Tuning an antibody Fv against a LuxR family regulator

The Fv covered a helical face of a betaproteobacterial LuxR family transcriptional regulator, where an exposed tryptophan and phenylalanine sat among lysines, with acidic residues at the edges. All structures and binding effects here were computed, with nothing measured at the bench.

Target: MSPRREEDYANTGPNRLSTRECDVLKLLAQGMPNKRIAATMNVSIDTVKWHLKNIFGKLDVVDRVDAVDKARRTGIIAH

Starting Fv: VH: EVKLLESGPGLVQPSQTLSLTCTVSGFDITKYLLSWVRQPPGKGLEWIAAIFNEEILFYNSALKSRLSINRDTSKSQVFLKMNSLQTEDTAIYFCTRVNPKKGVYYWGPGTMVTVSS VL: DIQMTQSPPSLSASLGDKVTITCQASQDINNRLAWYQQKPGKAPRQLIRYASQSLLGTPSRFSGSGSGRDFSFSISNVASEDIASYYCLQFDSPDTFGAGTKLEIK

Predicted complex (target, then binder):
């Protein structure tokens, strides 16, 4: 799958990551496993997984490594 | 063309295990959430389980202890198992898919499962 | 799990009426709500995504509104082909359907 261009990051509306999705992605980028993300955010592991599948869908990626890489390349998260 | 097709045993006895297969075509199964939804005769829709990948699975909390969902991406198939069947599990079972980005659901035609002695 | 409270459970309308169905979520789900029509013996047909966005092929007399916890679905100018059951679905967390509303034409 080709990387998305900058315009996909700038799109508004339902394609935009929510505040909670951005929070999950930042913790993911720190290398946290799902259990630790859930504990840090005081939510269930299933809640974290639900956010991950939305993140993956919105970024058009299939795993966490590609999600973090794409988020950094498009500026959604800092290096 | 997006297609989803459920297959299952039709008639099963109480206490047995239900095995359902959803065979899909027309899309990349790895990019979508695939779900099972059931509907008892004359009643409403009940979401059962979903799979995005082998690490991201979801189960209806009331049914979770009896359920297992998995997939075979090489065959474009999603599977549902439900243990310890009861007559209340009689329903039409639907396979669905949604693109998490677009929020548009596609549905198969459903397969009837009757649990009866 | 998020609970969806749908009302009314049934509705009887005359041709040409406007009817409204509501769903209330047990927590804020933003706009992550869909509306479905289901005719007897058929799979559900999605009409609306994200609370208010009509899908291609949805007749313009169907509309949705709301955000947060309170959502409405309306059919203006009810026609005989609208005899069906209608369901809301939240997708802010693992899917939950409302209990449904049967629409009959008197």
């Amino acid at each position: 799958m080709s990387p998305r261009r900058e315009e996909d990051y700038a799109n508004t509306g339902p394609n935009r990551l929510s505040t909670r999705e951005c929070d999950v992605l930042k913790l993911l980028a720190q290398g946290m496993p799902n259990k630790r993300i859930a504990a840090t955010m005081n939510v269930s592991i299933d809640t974290v997984k639900w956010h991950l599948k939305n993140i993956f869908g919105k970024l058009d990626v299939v795993d966490r490594v590609d999600a973090v890489d794409k988020a950094r390349r498009t500026g959604i998260i800092a290096h | 063309e997006v297609k989803l097709l459920e297959s299952g045993p039709g008639l099963v006895q109480p206490s047995q295990t239900l095995s359902l297969t959803c065979t899909v075509s027309g899309f990349d199964i790895t990019k979508y959430l695939l779900s099972w939804v059931r509907q008892p005769p004359g009643k409403g829709l009940e979401w059962i389980a979903a799979i995005f990948n082998e690490e991201i699975l979801f189960y209806n909390s009331a049914l979770k202890s009896r359920l297992s969902i998995n997939r075979d991406t090489s065959k474009s198939q999603v599977f549902l198992k439900m243990n310890s069947l009861q007559t209340e599990d009689t329903a039409i079972y639907f396979c669905t898919r949604v693109n998490p980005k677009k929020g548009v659901y596609y549905w198969g035609p459903g397969t009837m499962v009757t649990v009866s002695s | 799990d998020i609970q969806m409270t749908q009302s009314p459970p049934s509705l009887s309308a005359s041709l040409g009426d406007k009817v409204t169905i509501t769903c209330q979520a047990s927590q804020d789900i933003n706009n992550r709500l869909a509306w479905y029509q289901q005719k007897p013996g058929k799979a559900p047909r999605q009409l609306i995504r994200y609370a208010s966005q009509s899908l291609l092929g949805t007749p313009s007399r169907f509309s949705g509104s709301g955000s947060g916890r309170d959502f409405s679905f309306s059919i203006s100018n009810v026609a005989s082909e609208d005899i069906a059951s209608y369901y809301c679905l939240q997708f802010d967390s693992p899917d939950t359907f409302g209990a449904g509303t049967k629409l009959e034409i008197k």

Numbering is sequential along each chain. Binder residues are labelled VH or VL, and all others are the target's. The starting Fv was the first lead.

The first design combined VH Asn53→Tyr, VH Phe58→Tyr and VL Tyr50→Ile. The old residues, respectively, grazed Phe56 and Val62, packed against Asp46, Lys49 and Trp50, and rested on Pro14. Under these swaps, predicted binding was far worse. No reliable pose emerged, so the contacts offered no explanation.

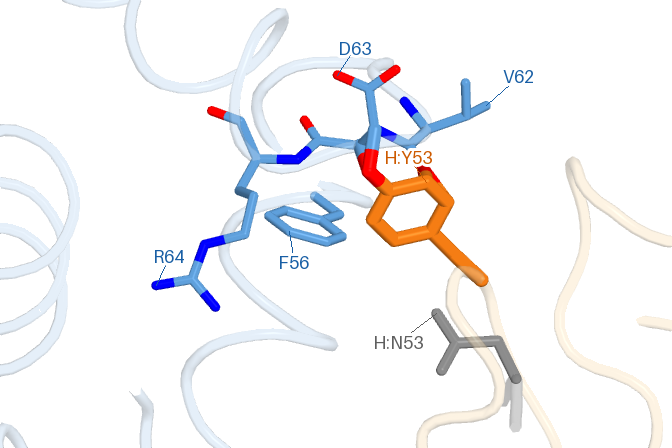
VH Asn53→Tyr near Phe56 and Val62, with the old side chain gray, the new one orange and target residues blue. In every panel, a dashed line is a polar contact in that particular model; only those that persist from model to model count as bonds in the text.

Next came VH Lys31→Ile and VH Leu33→Phe in CDR-H1. The lysine had paired with Asp60 and touched Val62, while the leucine lay against Trp50 and Lys53. The variant showed a large predicted affinity loss and could not be placed with confidence. Isoleucine cannot form a salt bridge, and the ring may have been too bulky.

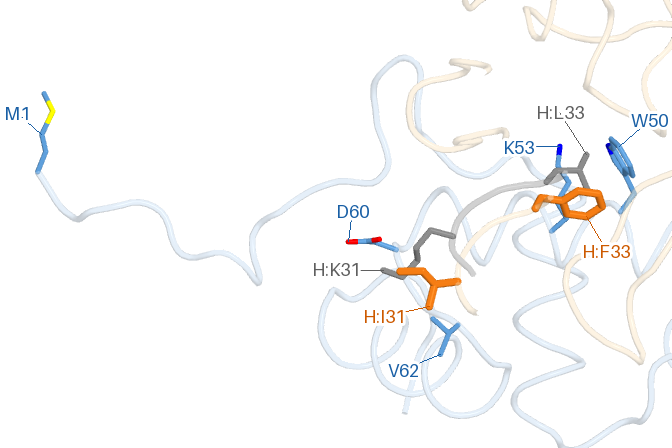
VH Lys31→Ile and VH Leu33→Phe with Trp50, Lys53, Asp60 and Val62.

VL Tyr50→Ile, at the Pro14 contact, was then paired with VL Ser93→Gly, where serine had brushed Trp50. Swapped into the current lead, they impaired modelled binding. The glycine backbone hydrogen-bonded to Lys53, but the isoleucine found no lasting partner. The pose moved, and the loss of VH contacts with Asp60, Trp50 and Lys49 probably outweighed the new bond.

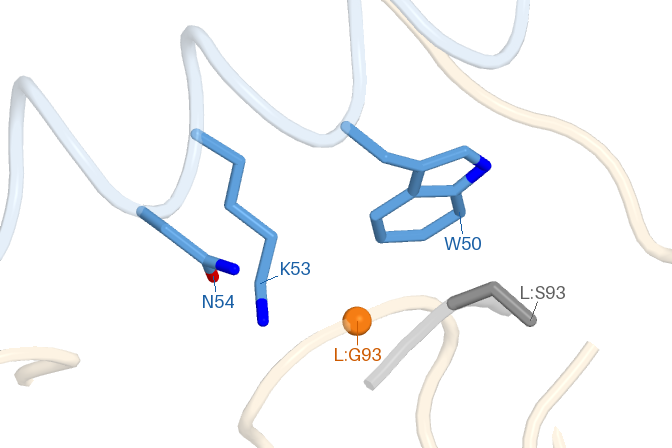
VL Ser93→Gly beside Trp50, Lys53 and Asn54.

VH Asn53→Phe and VL Phe91→Tyr changed two marginal contacts, the first with Phe56 and Val62, the second with Trp50. Binding-wise, the variant was predicted to be badly impaired. Its pose was uncertain, and one guess is that neither spot had room for more bulk.

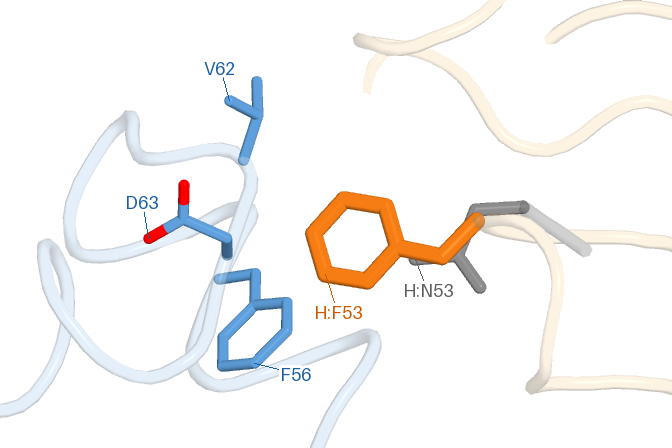
VH Asn53→Phe near Phe56, Val62 and Asp63.

VH Leu33→Phe returned with VL Tyr50→Lys, altering the residues on Trp50 and Lys53 and on Pro14, respectively. The computed interaction suffered greatly, leaving no trustworthy pose. Both designs with this phenylalanine fared alike, which hinted at crowding, though it was never tested alone.

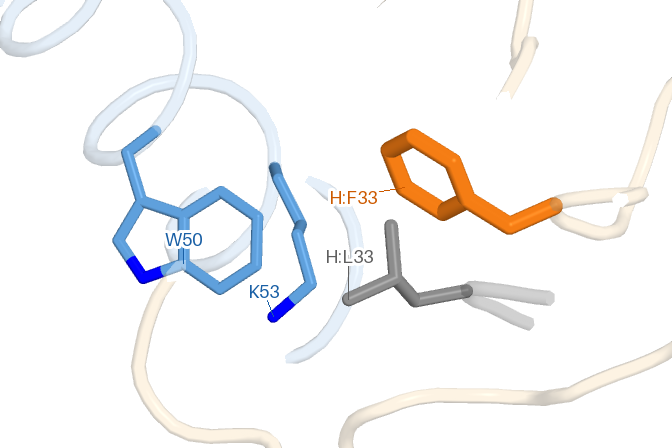
VH Leu33→Phe against Trp50 and Lys53.

Another design carried VH Asn53→Tyr, VH Phe58→Ile and VL Ser93→Asp. The asparagine and serine had made only glancing contacts, whereas the phenylalanine covered Asp46, Lys49 and Trp50. With these swaps, expected binding was much worse. No convincing complex formed, perhaps partly because isoleucine lacks the ring's broad face.

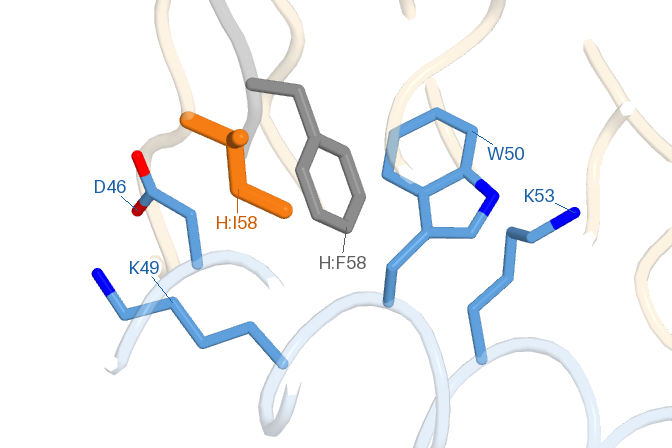
VH Phe58→Ile with Asp46, Lys49, Trp50 and Lys53.

VH Phe52→Leu, VL Phe91→Asp and VL Pro94→Ala followed. The VH ring had packed on Lys53 and Phe56, and both VL residues met Trp50, the phenylalanine only faintly. The result was a predicted affinity loss. Leucine and alanine kept their partners, and the aspartate made a backbone hydrogen bond to Lys53. The Fv shifted, gaining salt bridges to Asp46 and Glu6 but losing VH contacts with Asp60, Val62 and Trp50, apparently a poor trade.

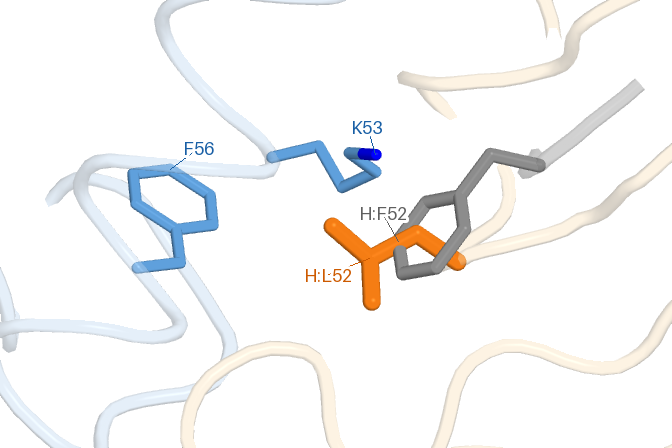
VH Phe52→Leu against Lys53 and Phe56.

The next set was VH Lys31→Arg at the Asp60 salt bridge, VH Asn53→Thr at the fringe of Phe56 and Val62, and VL Pro94→Ala on Trp50. Put into the current lead, it sharply weakened modelled binding. There was no dependable pose to show why, though even a small replacement for VH Asn53 had now accompanied a steep drop.

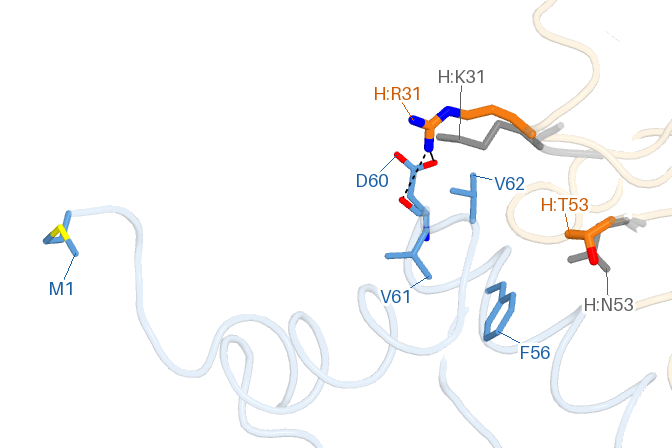
VH Lys31→Arg and VH Asn53→Thr near Phe56, Asp60 and Val62.

VL Arg32→Trp removed a positive charge close to Lys58, and VL Pro94→Gly removed a ring from Trp50. The variant's predicted binding was severely impaired, with the pose unresolved. Any relief of repulsion may have been outweighed by tryptophan's size or a floppier CDR-L3.

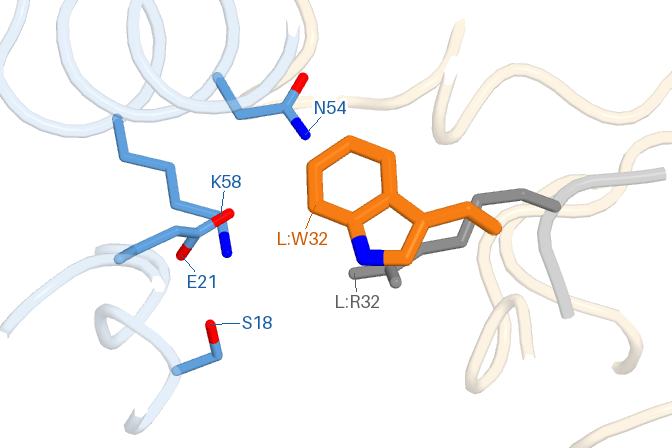
VL Arg32→Trp among Ser18, Glu21, Asn54 and Lys58.

VL Tyr50→Phe, VL Phe91→Val and VL Ser93→Phe changed the Pro14 contact and two residues skimming Trp50. The modelled interaction suffered heavily. Without a credible pose, the cause remained unclear.

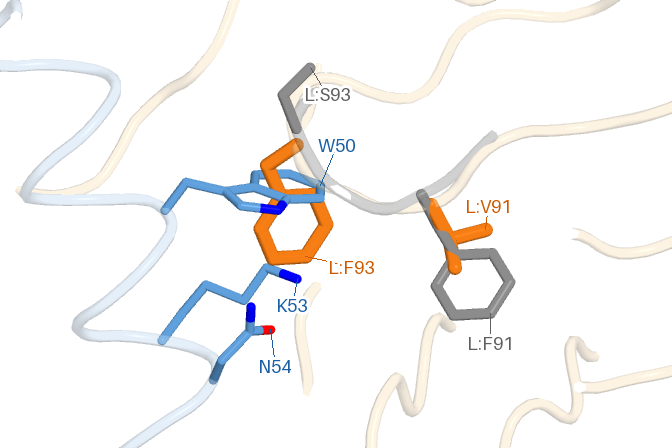
VL Ser93→Phe and VL Phe91→Val, overlaid on the lead's pose, near Trp50, Lys53 and Asn54.

Then came VH Ile56→Leu, VL Arg32→Tyr and VL Asp95→Pro. The isoleucine had packed on Lys49 and Phe56, the arginine sat near Lys58, and the aspartate hardly reached Trp50. Under these swaps, predicted binding was better, and this became the current lead. Leucine added Lys53 to the old contacts, and proline packed on Trp50. Tyrosine touched Ser18 and hydrogen-bonded to Glu21 and Lys58, plausibly turning repulsion into attraction, although the three swaps shared the credit. The pose shifted, adding hydrogen bonds to Arg20 and Thr12 while giving up a Val62 contact and one backbone bond to Trp50.

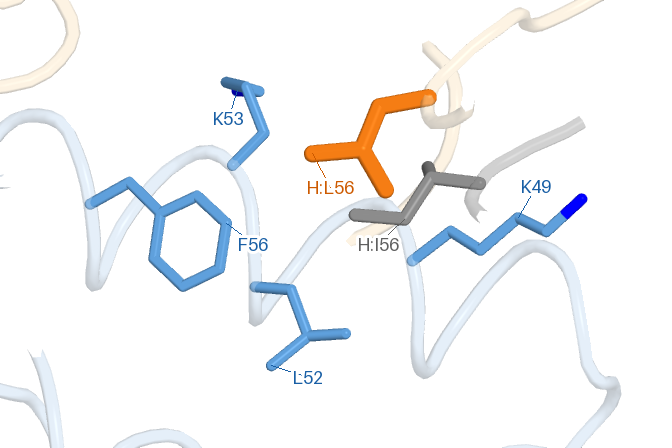
VH Ile56→Leu with Lys49, Leu52, Lys53 and Phe56.

On that background, VH Lys31→Arg and VH Lys101→Arg replaced lysines that barely reached Asp60 and packed on Lys58, respectively. The pair gave a predicted affinity loss. VH Arg31 bound Asp60 through both side chain and backbone and touched Val62, while VH Arg101 stayed on Lys58. Packing on Glu6 and Ser18 was lost elsewhere, which may have cancelled the local gains.

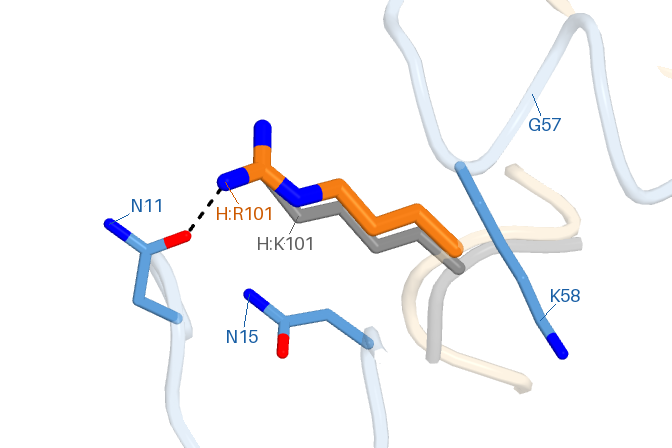
VH Lys101→Arg near Asn15, Gly57 and Lys58.

VH Lys31→Arg, again at the faint Asp60 contact, was next joined by VL Phe91→Asp, where the backbone now hydrogen-bonded to Trp50. Swapped into the current lead, they boosted computed binding and were carried forward. Arginine formed a salt bridge with Asp60, aspartate kept the backbone bond, and VH Lys102 gained packing on Glu6. Arginine's reach and an acid near a lysine-rich helix could both have helped. Each had appeared in weaker designs, so context seemed to matter.

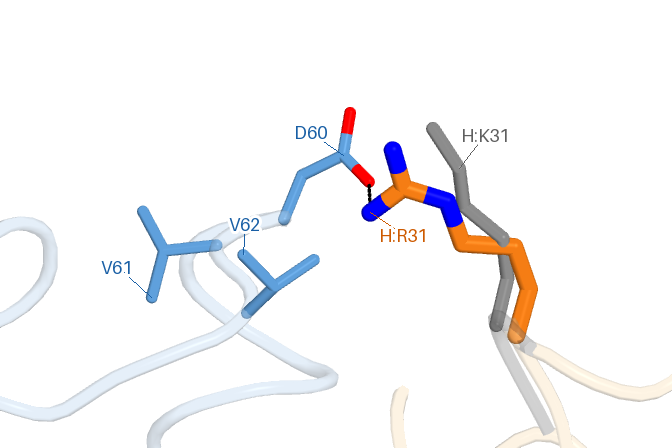
VH Lys31→Arg beside Asp60, Val61 and Val62.

VH Phe58→Trp enlarged the ring on Lys49 and Trp50, while VL Tyr32→Arg undid the swap that had bonded to Glu21 and Lys58. Binding-wise, the variant was predicted to be about unchanged, and the lead stayed. Tryptophan added packing on Asp46 and Lys53 and a hydrogen bond to the Asp46 backbone. However, arginine again faced Lys58, and the shifted pose lost CDR-H3 contacts with Glu6 and Arg4. Gains and losses presumably balanced.

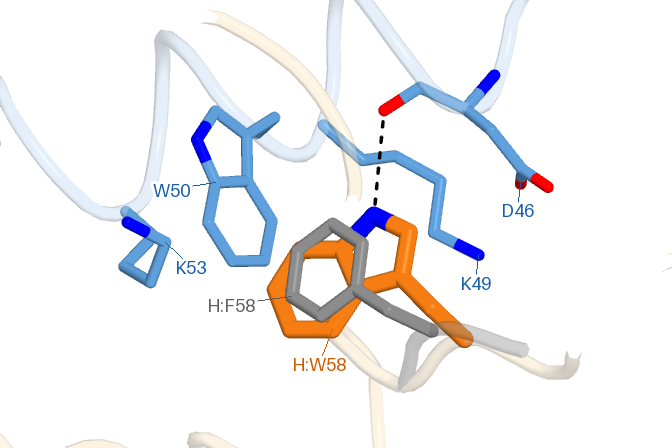
VH Phe58→Trp with Asp46, Lys49, Trp50 and Lys53.

VH Asn99→Arg, VH Lys101→Arg and VL Pro94→Ala replaced residues packing on Glu6, on Lys58, and on Asp46 and Trp50, respectively. The predicted interaction suffered. The arginines formed salt bridges with Asp60 and Glu21, respectively, but VH Arg101 also lay close to the like-charged Lys58, and alanine kept only Trp50. VL Tyr32 lost its bond to Glu21 and VL Asp91 its bond to Trp50, so the new bridges seemed to come at the expense of existing contacts.

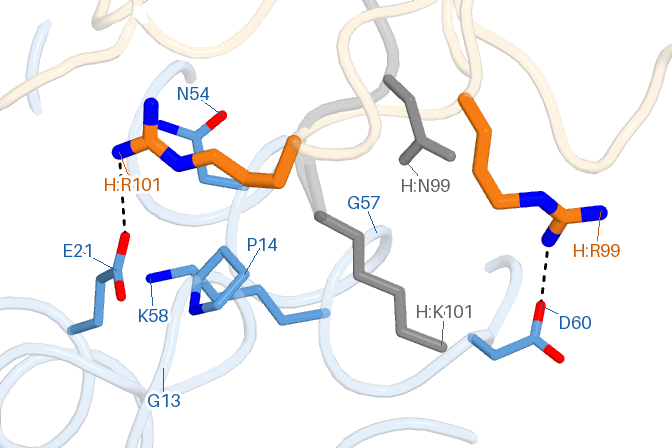
VH Lys101→Arg and VH Asn99→Arg near Glu21, Asn54, Lys58 and Asp60.

The best design overall carried VH Lys31→Arg, VH Ile56→Leu, VL Arg32→Tyr, VL Phe91→Asp and VL Asp95→Pro. Its predicted binding was far better than at the start, with moderate confidence in the interface.

Final Fv: VH: EVKLLESGPGLVQPSQTLSLTCTVSGFDITRYLLSWVRQPPGKGLEWIAAIFNEELLFYNSALKSRLSINRDTSKSQVFLKMNSLQTEDTAIYFCTRVNPKKGVYYWGPGTMVTVSS VL: DIQMTQSPPSLSASLGDKVTITCQASQDINNYLAWYQQKPGKAPRQLIRYASQSLLGTPSRFSGSGSGRDFSFSISNVASEDIASYYCLQDDSPPTFGAGTKLEIK

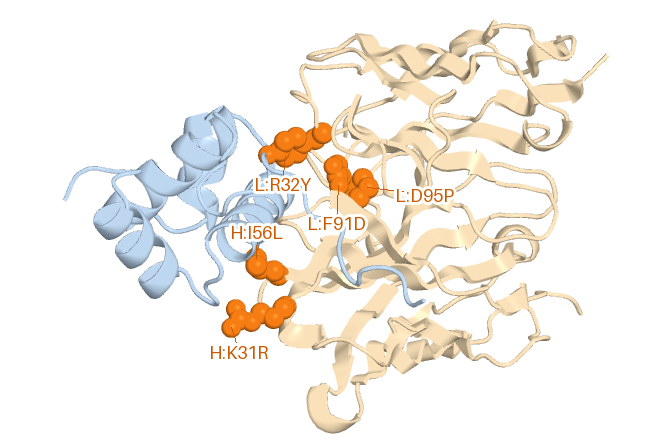
The final complex, with the target pale blue, the binder pale orange and the changed side chains as orange spheres.

The predictions favored a nonpolar core over Trp50, Phe56 and the hydrocarbon stems of Lys49 and Lys53. That meant leucines at VH 33 and 56, aromatics at VH 52 and 58, and prolines at VH 100, VL 94 and VL 95, with the CDR-L3 backbone hydrogen-bonding to Trp50. Around the rim they favored matched polar partners: VH Arg31 for Asp60, VH Arg97 for Glu6, VL Asp92 for Arg20, and VL Tyr32 between Glu21 and Lys58.

They argued against phenylalanine at VH 33, arginine at VH 101, and replacing VH Asn53, VL Tyr50 or VL Pro94, though all of these were tested only alongside other swaps. Nor did they favor chasing new salt bridges or hydrogen bonds at the cost of established contacts.